# Mutating an antibody interface against a bacterial DUF2442 protein

The starting design was an antibody Fv of 220 residues, modelled against the C-terminal stretch and adjoining surface of a bacterial DUF2442 domain-containing protein. All structures and outcomes described here were computed, and none was tested experimentally.

Target sequence: MNPRVKDVKPNQDYTITLTFDNNEVKIFDMKPYLNKGIFEELNDINLFNTVKPFLGSIQWKNGQDLCPDTLYLDSKSLTKVSS

Starting design: VH: EVQLQESGPSLVKPSQTLSLTCSVTGDSVTSYLWSWIRKFPGNKLEYMGYIDFEGDTKYHPSLKSRISITRDTSKNQYYLQLNSVTTEDTATYYCASEDDLVWGAGTTVTVSS VL: DIVLTQSPATLSVTPGDSVSLSCRASQSVEKDLHWYQQKSHESPRLLIKYASTRASGIPSRFSGSGSGTDFTLSINSVETEDFGMYFCQQDLYEIDTFGGGTKLEIK

The two are predicted to dock like this:
Amino acid sequence: MNPRVKDVKPNQDYTITLTFDNNEVKIFDMKPYLNKGIFEELNDINLFNTVKPFLGSIQWKNGQDLCPDTLYLDSKSLTKVSS
Amino acid sequence: EVQLQESGPSLVKPSQTLSLTCSVTGDSVTSYLWSWIRKFPGNKLEYMGYIDFEGDTKYHPSLKSRISITRDTSKNQYYLQLNSVTTEDTATYYCASEDDLVWGAGTTVTVSS
Amino acid sequence: DIVLTQSPATLSVTPGDSVSLSCRASQSVEKDLHWYQQKSHESPRLLIKYASTRASGIPSRFSGSGSGTDFTLSINSVETEDFGMYFCQQDLYEIDTFGGGTKLEIK
């Protein structure tokens, strides 16, 4: 099972910084999603900034969420686990 | 899509410094993690180290006294410097995007008198 | 140091055979295990990322499984272009490590 999200920080450039429960820190780019269905509302930066951890993933105030495996597998690393 | 291309000399004399350049397109060298990997004759791979988004580096312990990874953000390039080379440093050198798992084409460096 | 042990060192097969390649880690690397193909004089080509996710453009005959310490790359119905070297890589910890490789060769 892939690591799960324990913390999230929205960024001004429509990326989100994710901290996973194995202490990896990764960045996920939301820009490709912002013209697709329920995610279009997230173009409003005030709504985008409502993101919070939810059940090992993330969720915005209006109920948008993403698969936790998508978050881990498609994010890019900012740090690595110390050995 | 990220693309990486190594450049530098193909022949270096023992005791000299090996210097290689990685030219990156499709992403910024100030983002994420950028690495150097080498493949020895006999197909053994060694991860040499990386430079991160803040410019901080981590190196393989066996190379720590000889290796330097740096970058030039204006050229979107990052560099490998390996001091005091011996024939055991003969290898094909690759730069790679750690996160996209994309490798450059590789450049073969022979260390010989 | 995380040691990745690949077995077998060589697989000799006929096109159409199905094969499994093993990569075993000396300690858990969770799902952060990737598989590459490398043919002579080429750069490594990513096949499987995060143990089981096929990279873009990789044929469905390639699949990966495992987590923690035991990982498998499967090739269903080997084709002539599949012969070459196969490596595993872990990138969970600060310094990546690679397996010693498995050579897939024609019988």
């Amino acid at each position: 099972m892939n690591p799960r999200v324990k913390d999230v920080k929205p960024n001004q450039d429509y990326t989100i910084t994710l901290t996973f429960d194995n202490n990896e820190v990764k960045i996920f780019d939301m820009k490709p999603y912002l013209n697709k269905g329920i995610f279009e509302e997230l173009n409003d930066i005030n709504l985008f900034n409502t993101v919070k951890p939810f059940l090992g993933s993330i969720q915005w105030k209006n109920g948008q969420d993403l698969c936790p495996d998508t978050l881990y597998l498609d994010s890019k690393s900012l740090t690595k686990v110390s050995s | 899509e990220v693309q990486l291309q190594e450049s530098g000399p193909s022949l270096v004399k023992p005791s000299q410094t090996l210097s290689l350049t990685c030219s990156v397109t499709g992403d910024s060298v100030t983002s994420y993690l950028w690495s150097w990997i080498r493949k020895f004759p006999g197909n053994k791979l060694e991860y040499m180290g990386y430079i991160d988004f803040e410019g901080d580096t981590k190196y393989h312990p066996s190379l720590k006294s000889r290796i330097s990874i740096t970058r030039d953000t204006s050229k979107n390039q990052y560099y490998l410097q390996l001091n005091s080379v011996t024939t055991e440093d003969t290898a094909t050198y690759y730069c790679a995007s750690e996160d996209d798992l994309v490798w450059g084409a590789g450049t073969t460096v022979t260390v010989s008198s | 140091d995380i040691v990745l042990t690949q077995s077998p060192a060589t697989l000799s097969v006929t096109p159409g055979d199905s094969v499994s390649l093993s990569c075993r880690a000396s300690q858990s690397v969770e799902k952060d295990l990737h598989w590459y193909q490398q043919k002579s004089h080429e750069s490594p080509r990513l096949l499987i990322k995060y143990a089981s996710t096929r990279a873009s453009g990789i044929p469905s005959r390639f699949s990966g499984s495992g987590s923690g310490t035991d990982f498998t790359l499967s090739i269903n119905s080997v084709e002539t272009e599949d012969f070459g070297m196969y490596f595993c890589q872990q990138d969970l910890y600060e310094i990546d490590t690679f397996g010693g490789g498995t050579k897939l060769e024609i019988k």

Numbering is sequential along each chain, and residues marked heavy or light belong to the antibody. The heavy chain lay along the target's loop from K76 to K80, with heavy D27 and D100 forming salt bridges to target K76, and heavy E98 joining light D96 in pairing with target K80. Light CDR-L3 followed the tail from target V81 to S83, while the other light loops reached target E24 and K26 in a strand and Y72 and L73 in a helix. Each trial was built on, and compared with, the best design so far, called the incumbent.

## 1. Heavy Y32F

Heavy Y32F, in CDR-H1, was predicted to destabilize the complex, and the starting design was retained. The tyrosine had rested against target I27 and K76, whereas the variant could not be placed reliably. Phenylalanine lacks only the hydroxyl, which may therefore have mattered, although no hydrogen bond from it to the target was seen.

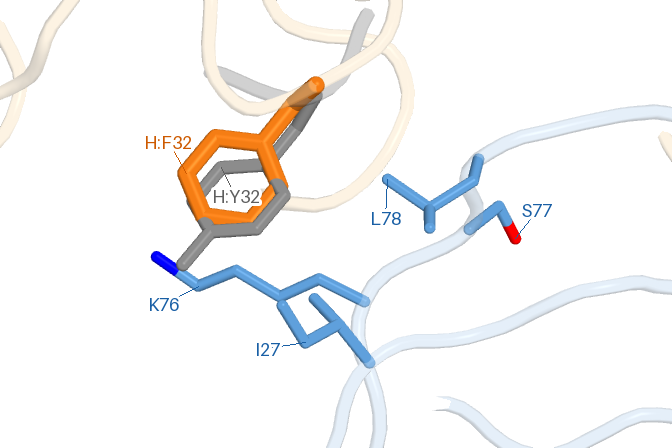
Heavy Y32F near target I27 and K76, with the old side chain in gray, the new one in orange and target residues in blue. Throughout, dashed lines are the polar contacts of just the one model drawn; only those that persist from model to model count as bonds in the text.

## 2. Light D32N

With light D32N, in CDR-L1, the modelled interaction got weaker, and the mutation was set aside. The aspartate had packed against and hydrogen-bonded to target Y72, while lying close to the like charge of target E24. A neutral amide might have been expected to ease that repulsion, but no dependable binding mode emerged, leaving the loss unexplained.

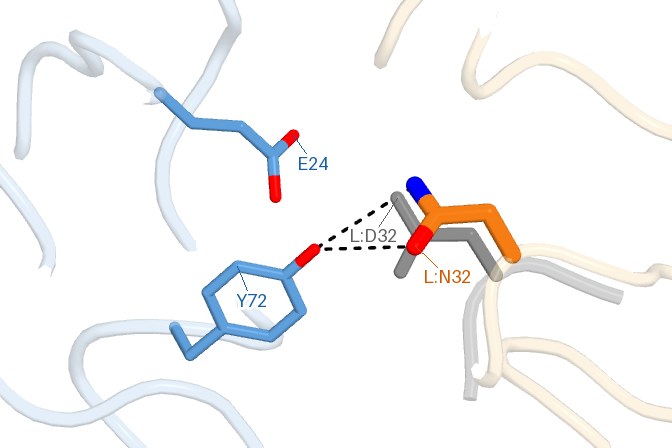
Light D32N beside target E24 and Y72.

## 3. Heavy Y50R, E98N and D99S with light E30G

Heavy Y50R, E98N and D99S, combined with light E30G, were predicted to stabilize the complex, and all four entered the incumbent.

Heavy Y50 had packed against target K80, but the arginine made no lasting contact, and heavy N98 only grazed that lysine where glutamate had formed a salt bridge. Target K80 instead gained a hydrogen bond from heavy Y47 and packing from light E94. Heavy S99 still packed on target K76 and bonded to the backbone of target S77, though aspartate's other contacts with that serine disappeared. Light G30 gave up both a hydrogen bond to target N22 and an unfavorable approach to target E24. Elsewhere, light D32 stopped packing on target Y72, light Y93 lost its backbone bond to target K80, and light E94 left target S82.

Relief of charge repulsion may have helped, but no single mutation could be credited.

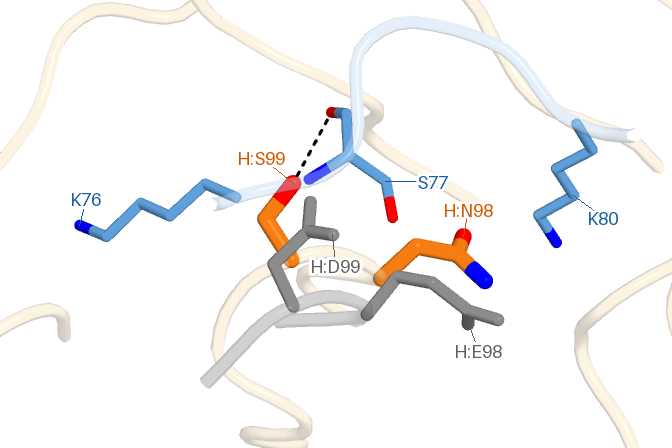
Heavy D99S and E98N with target K76, S77 and K80.

## 4. Light Y50D

The predicted effect of light Y50D was strongly negative, so the incumbent stood. This CDR-L2 tyrosine had hydrogen-bonded to target K26 and covered target Y72 and L73. The variant had no well-defined placement, probably because a short carboxylate could not replace a broad ring against those helical side chains.

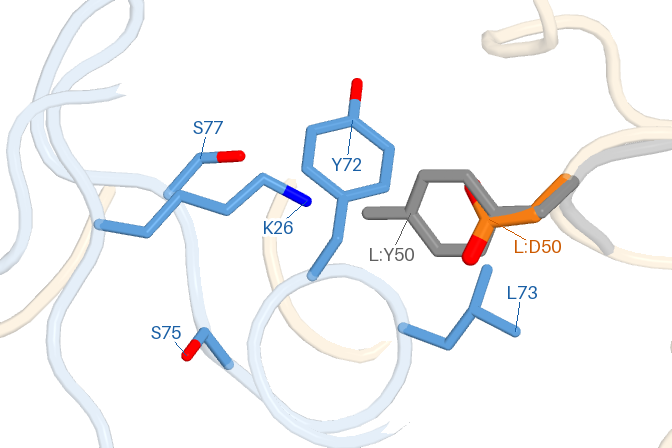
Light Y50D laid onto the earlier design's pose, near target K26, Y72 and L73.

## 5. Heavy L33F

Heavy L33F was predicted to destabilize the complex severely and was discarded. The CDR-H1 leucine had nestled against target S77, L78 and K80. Phenylalanine is also hydrophobic, but it yielded no credible arrangement of the complex, suggesting that its larger, rigid ring fitted this loop poorly.

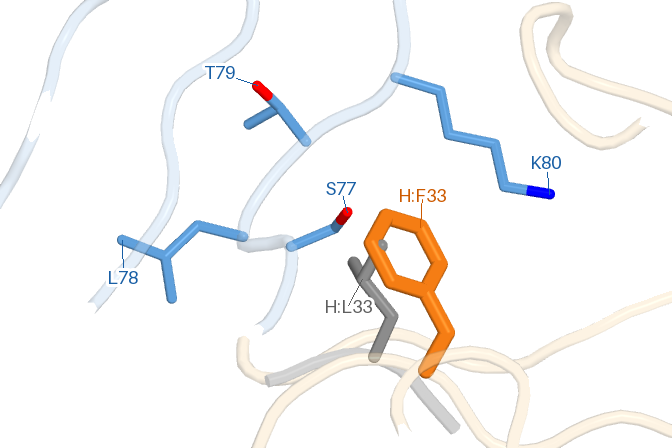
Heavy L33F beside target S77, L78 and K80.

## 6. Heavy Y32F

When heavy Y32F was made in the current incumbent, the modelled interaction got much weaker, and tyrosine was kept. Its packing on target I27 and K76 again gave way to an uncertain placement. Losses in both backgrounds suggested that an aromatic ring alone was insufficient here.

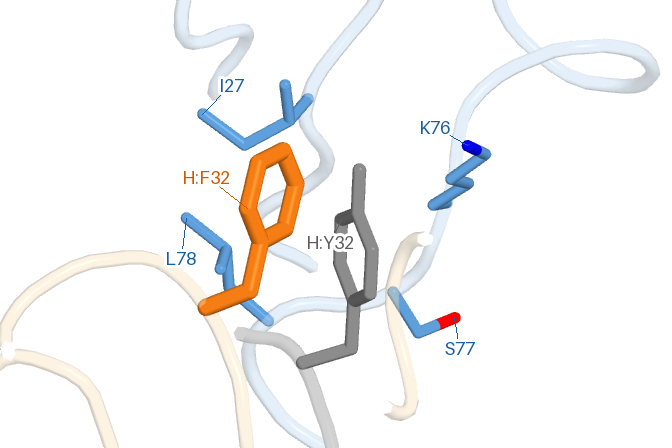
Heavy Y32F next to target I27 and K76.

## 7. Heavy L33I, F53S and S99E with light L92D

Together, heavy L33I, F53S and S99E and light L92D had a strongly negative predicted effect, and none was adopted. Heavy L33 and F53 had both packed on target L78, heavy S99 had bonded to the backbone of target S77, and light L92 had lain against target E24 and V81. The variant could not be positioned with confidence. Serine removed a hydrophobic ring and aspartate probably brought like charge toward target E24, but their individual costs could not be separated.

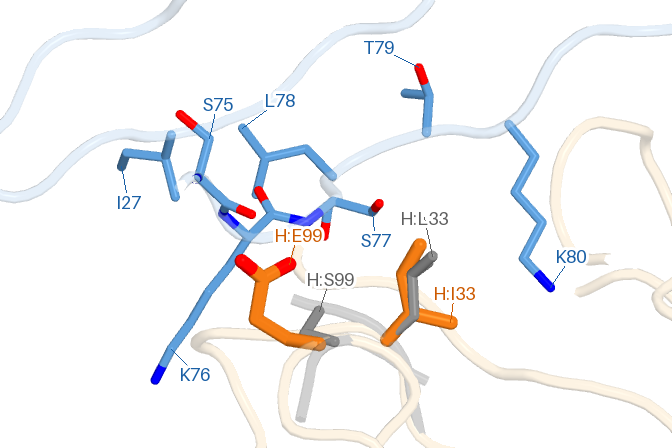
Heavy S99E and L33I laid onto the earlier design's pose, along target K76, S77, L78 and K80.

## 8. Light D32N

Light D32N, now made in the background from trial 3, was predicted to stabilize the complex and was carried forward. The asparagine preserved the hydrogen bond to target Y72 and added one to target E24, whose charge the aspartate had shared. An amide can donate a hydrogen bond to a carboxylate, which plausibly explained the gain. Since the same mutation had lost in trial 2, its benefit apparently depended on the intervening changes.

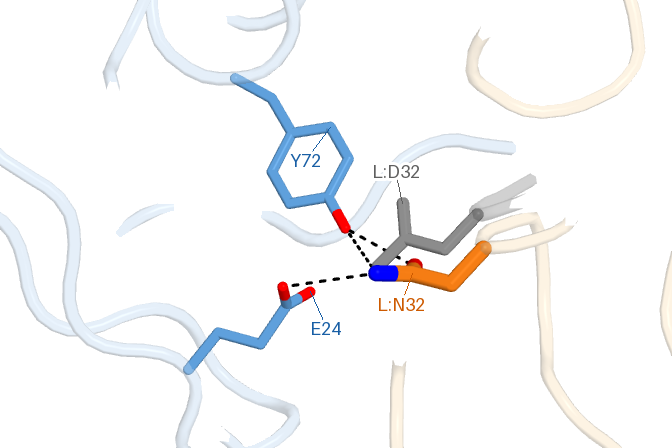
Light D32N with target E24 and Y72.

## 9. Heavy S99F

The modelled interaction became far weaker with heavy S99F, and the incumbent was unchanged. This CDR-H3 serine had sat against target K76 and hydrogen-bonded to the backbone of target S77. No reliable structure was obtained for the variant's interface, and a bulky ring with no polar group probably suited so close an approach to the backbone poorly.

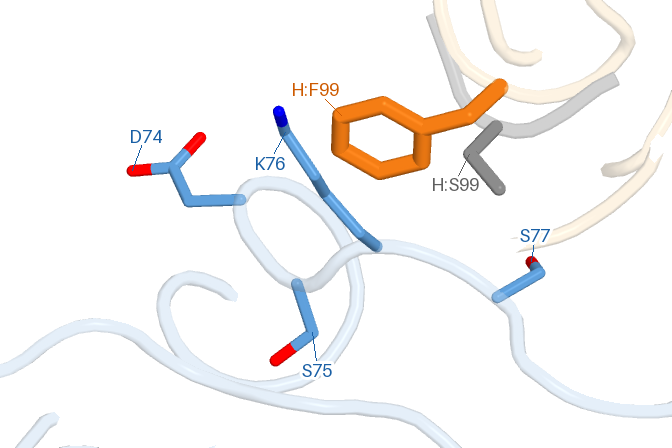
Heavy S99F near target K76 and S77.

## 10. Heavy D100E with light N32V, L92E and Y93R

Heavy D100E with light N32V, L92E and Y93R was predicted to destabilize the complex greatly, and the set was dropped. Heavy D100 had paired with target K76, light N32 had bonded to target E24 and Y72, and light L92 and Y93 had both packed on target V81. The variant's position was unresolved. Valine cannot make the amide's hydrogen bonds, and charged side chains may have been poor partners for target V81, though neither explanation was isolated.

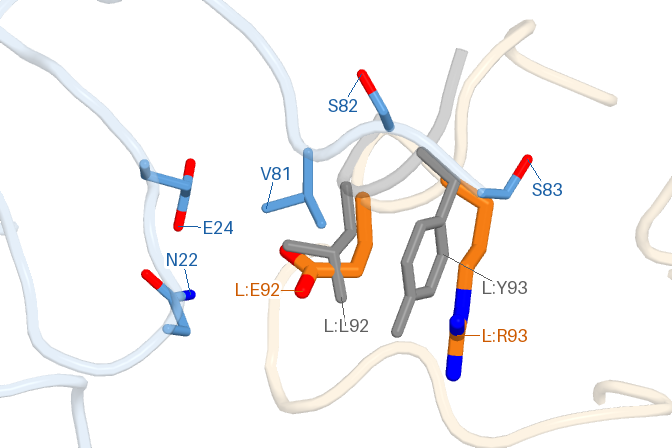
Light L92E and Y93R laid onto the earlier design's pose, near target E24, V81 and S83.

## 11. Heavy Y32D with light N32S, D91R and Y93N

For heavy Y32D with light N32S, D91R and Y93N, the predicted effect was sharply negative, leaving the incumbent in place. The mutations removed the rings that had packed on target I27 and K76 and on target V81 and S83, and shortened the partner of target E24. They also reversed the charge at light 91, on the fringe of target K80. Any of these could have contributed to the lack of a convincing binding mode.

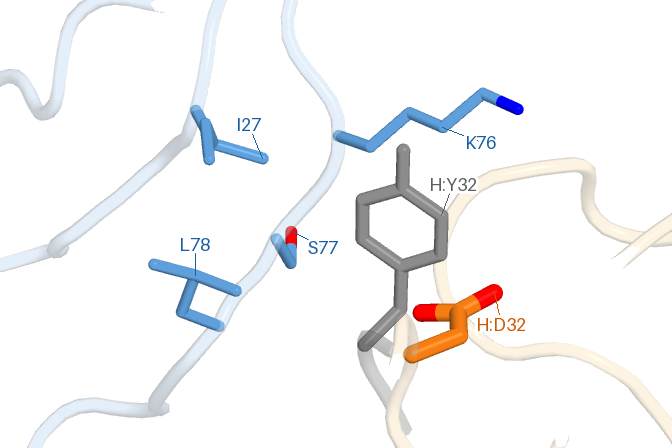
Heavy Y32D laid onto the earlier design's pose, beside target I27 and K76.

## 12. Light Y50I

Light Y50I made the modelled interaction much weaker and was not kept. The tyrosine had engaged target K26, Y72 and L73, but the antibody now sat differently, with the isoleucine against target Q12 and D13. Taken with trial 4, this suggested that the original site needed both the ring and its hydroxyl, or at least more than either small replacement offered.

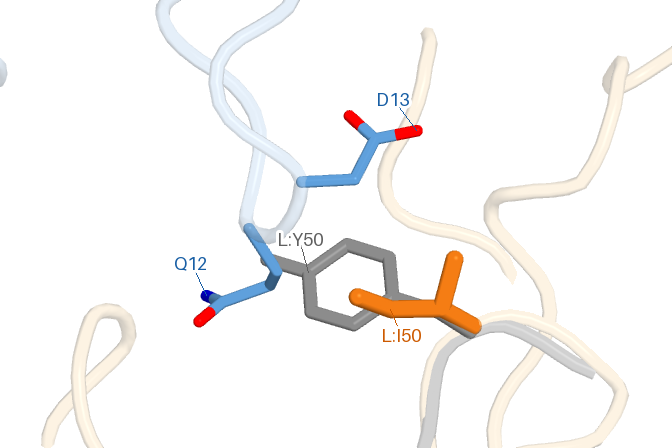
Light Y50I near target Q12 and D13, with the old binder laid onto the new pose.

## 13. Light D91S

The predicted effect of light D91S, in CDR-L3, was positive, and the variant became the incumbent. Aspartate and serine alike made only marginal contact with target K80. Hydrogen bonds from heavy Y47 to that lysine and from light N32 to target Y72 were lost, so the contacts did not explain the improvement.

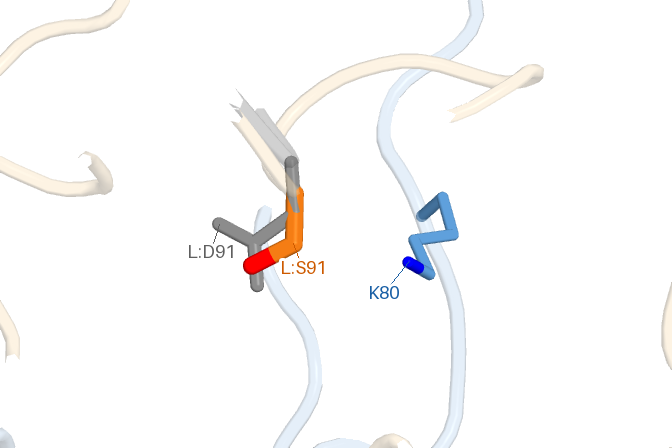
Light D91S near target K80.

## 14. Heavy L33A and N98E with light N32D and L92R

Heavy L33A and N98E, together with light N32D and L92R, were predicted to destabilize the complex substantially and were rejected. Alanine cut back the side chain that had met target S77, L78 and K80, and arginine replaced the leucine against target E24 and V81. The other mutations restored the starting acids near target K80 and E24, the latter replacing a hydrogen-bond donor. With no trustworthy placement, the loss could not be apportioned.

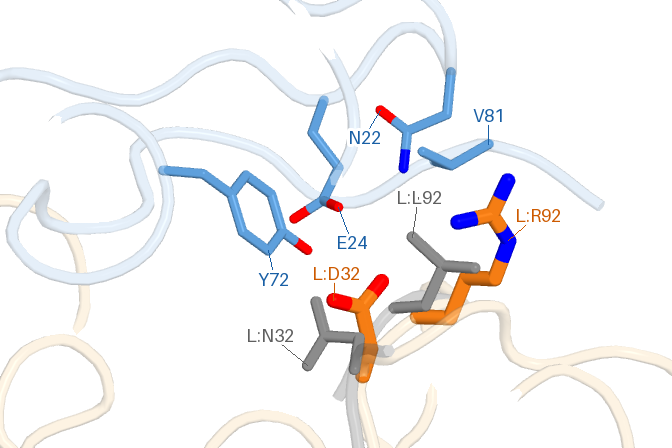
Light L92R and N32D laid onto the earlier design's pose, near target E24, Y72 and V81.

## 15. Heavy L33V, N98Y and D100Y with light L92R

The modelled interaction weakened greatly with heavy L33V, N98Y and D100Y and light L92R, so the incumbent remained. Heavy D100Y removed the charge that had paired with target K76, heavy N98Y added bulk near target K80, and the leucines packing on target L78 and V81 were both replaced. The variant found no clear seat on the target, and no one mutation could be blamed.

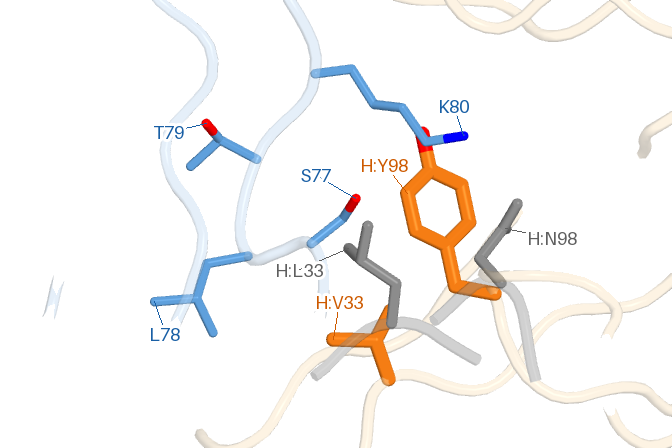
Heavy L33V and N98Y laid onto the earlier design's pose, beside target S77, L78 and K80.

## 16. Heavy S99E

Heavy S99E had a strongly negative predicted effect, and serine was retained. The glutamate kept the packing on target K76 and the bond to the backbone of target S77, and also packed against that serine. However, heavy L33 lost target L78 and light N32 lost its bond to target E24, while light N32 regained target Y72 and light E94 gained a backbone hydrogen bond with target S83. The longer side chain may have shifted the interface, consistent with phenylalanine also faring badly here.

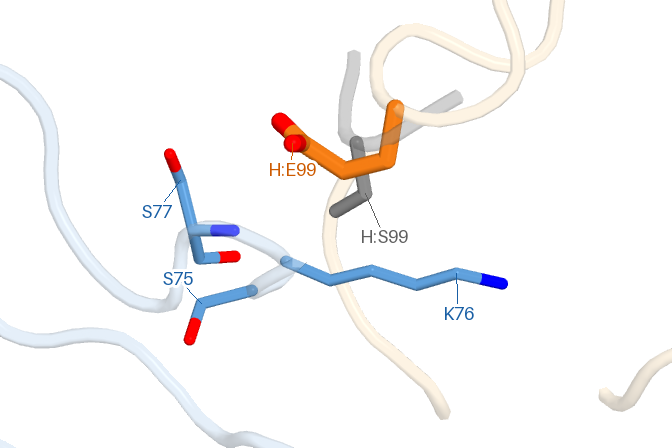
Heavy S99E with target K76 and S77.

## 17. Heavy D52Y

Heavy D52Y, in CDR-H2, was predicted to destabilize the complex markedly and was not adopted. The aspartate had only brushed target L78, whereas the tyrosine packed on target L66, C67 and P68 in a different binding mode. The ring may have been too large for the original site or drawn toward the other hydrophobic patch.

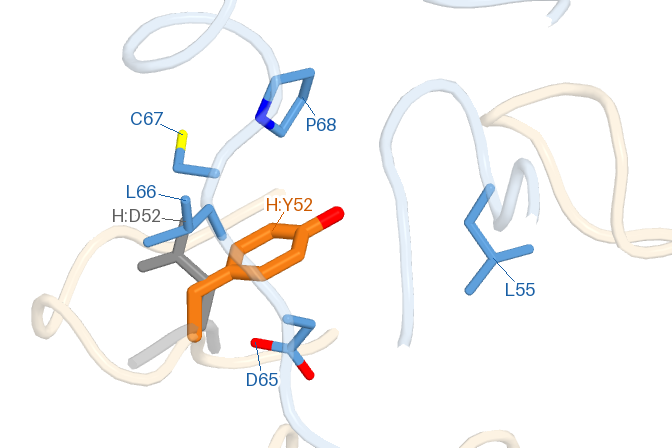
Heavy D52Y near target L66, C67 and P68, with the old binder laid onto the new pose.

## 18. Heavy D27V

With heavy D27V the modelled interaction got far weaker, and the incumbent was kept. The CDR-H1 aspartate had formed a salt bridge with target K76, which valine cannot do. The variant had no dependable placement, suggesting that this charge pair helped to anchor the heavy chain.

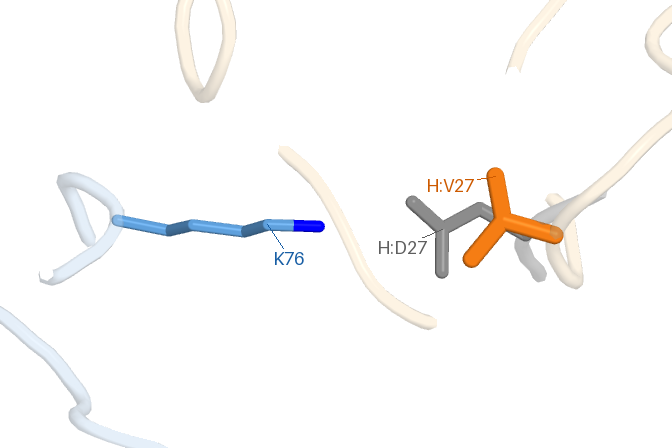
Heavy D27V laid onto the earlier design's pose, beside target K76.

## The final design and the target's preferences

The best design came from trial 13 and carried heavy Y50R, E98N and D99S with light E30G, D32N and D91S. Its modelled interaction was far stronger than that of the starting design, although the interface was predicted with only moderate confidence.

Final design: VH: EVQLQESGPSLVKPSQTLSLTCSVTGDSVTSYLWSWIRKFPGNKLEYMGRIDFEGDTKYHPSLKSRISITRDTSKNQYYLQLNSVTTEDTATYYCASNSDLVWGAGTTVTVSS VL: DIVLTQSPATLSVTPGDSVSLSCRASQSVGKNLHWYQQKSHESPRLLIKYASTRASGIPSRFSGSGSGTDFTLSINSVETEDFGMYFCQQSLYEIDTFGGGTKLEIK

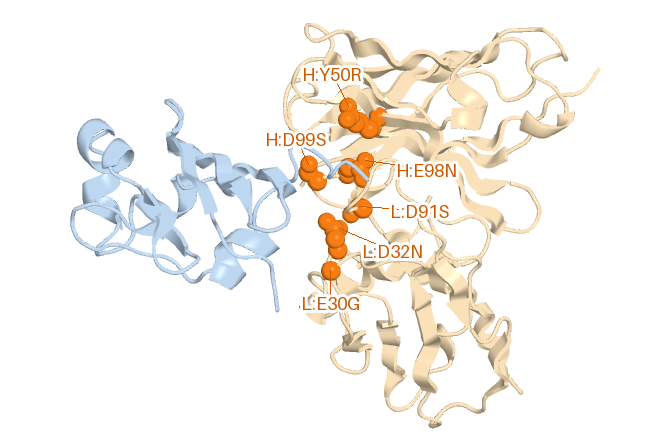
The whole final complex, with the target in pale blue, the binder in pale orange and side chains that differ from the start as orange spheres.

The predictions favored an acid at heavy 27 for target K76, tyrosine at heavy 32 against target I27 and K76, leucine at heavy 33 along the target loop, and tyrosine at light 50 for target K26, Y72 and L73. Heavy D100 and light D96 supplied further salt bridges to target K76 and K80, while heavy F53 and light L92 and Y93 covered target L78 and the tail. These positions were changed only in combination or not at all, so their requirements were less certain.

Elsewhere, the predictions favored small, neutral polar side chains: serine at heavy 99 and light 91, and asparagine at light 32 facing target E24, the last only once other mutations were present. They argued against acids close to target E24 in that background, against added bulk at heavy 33, 52 or 99, and against replacing the tyrosines at heavy 32 and light 50.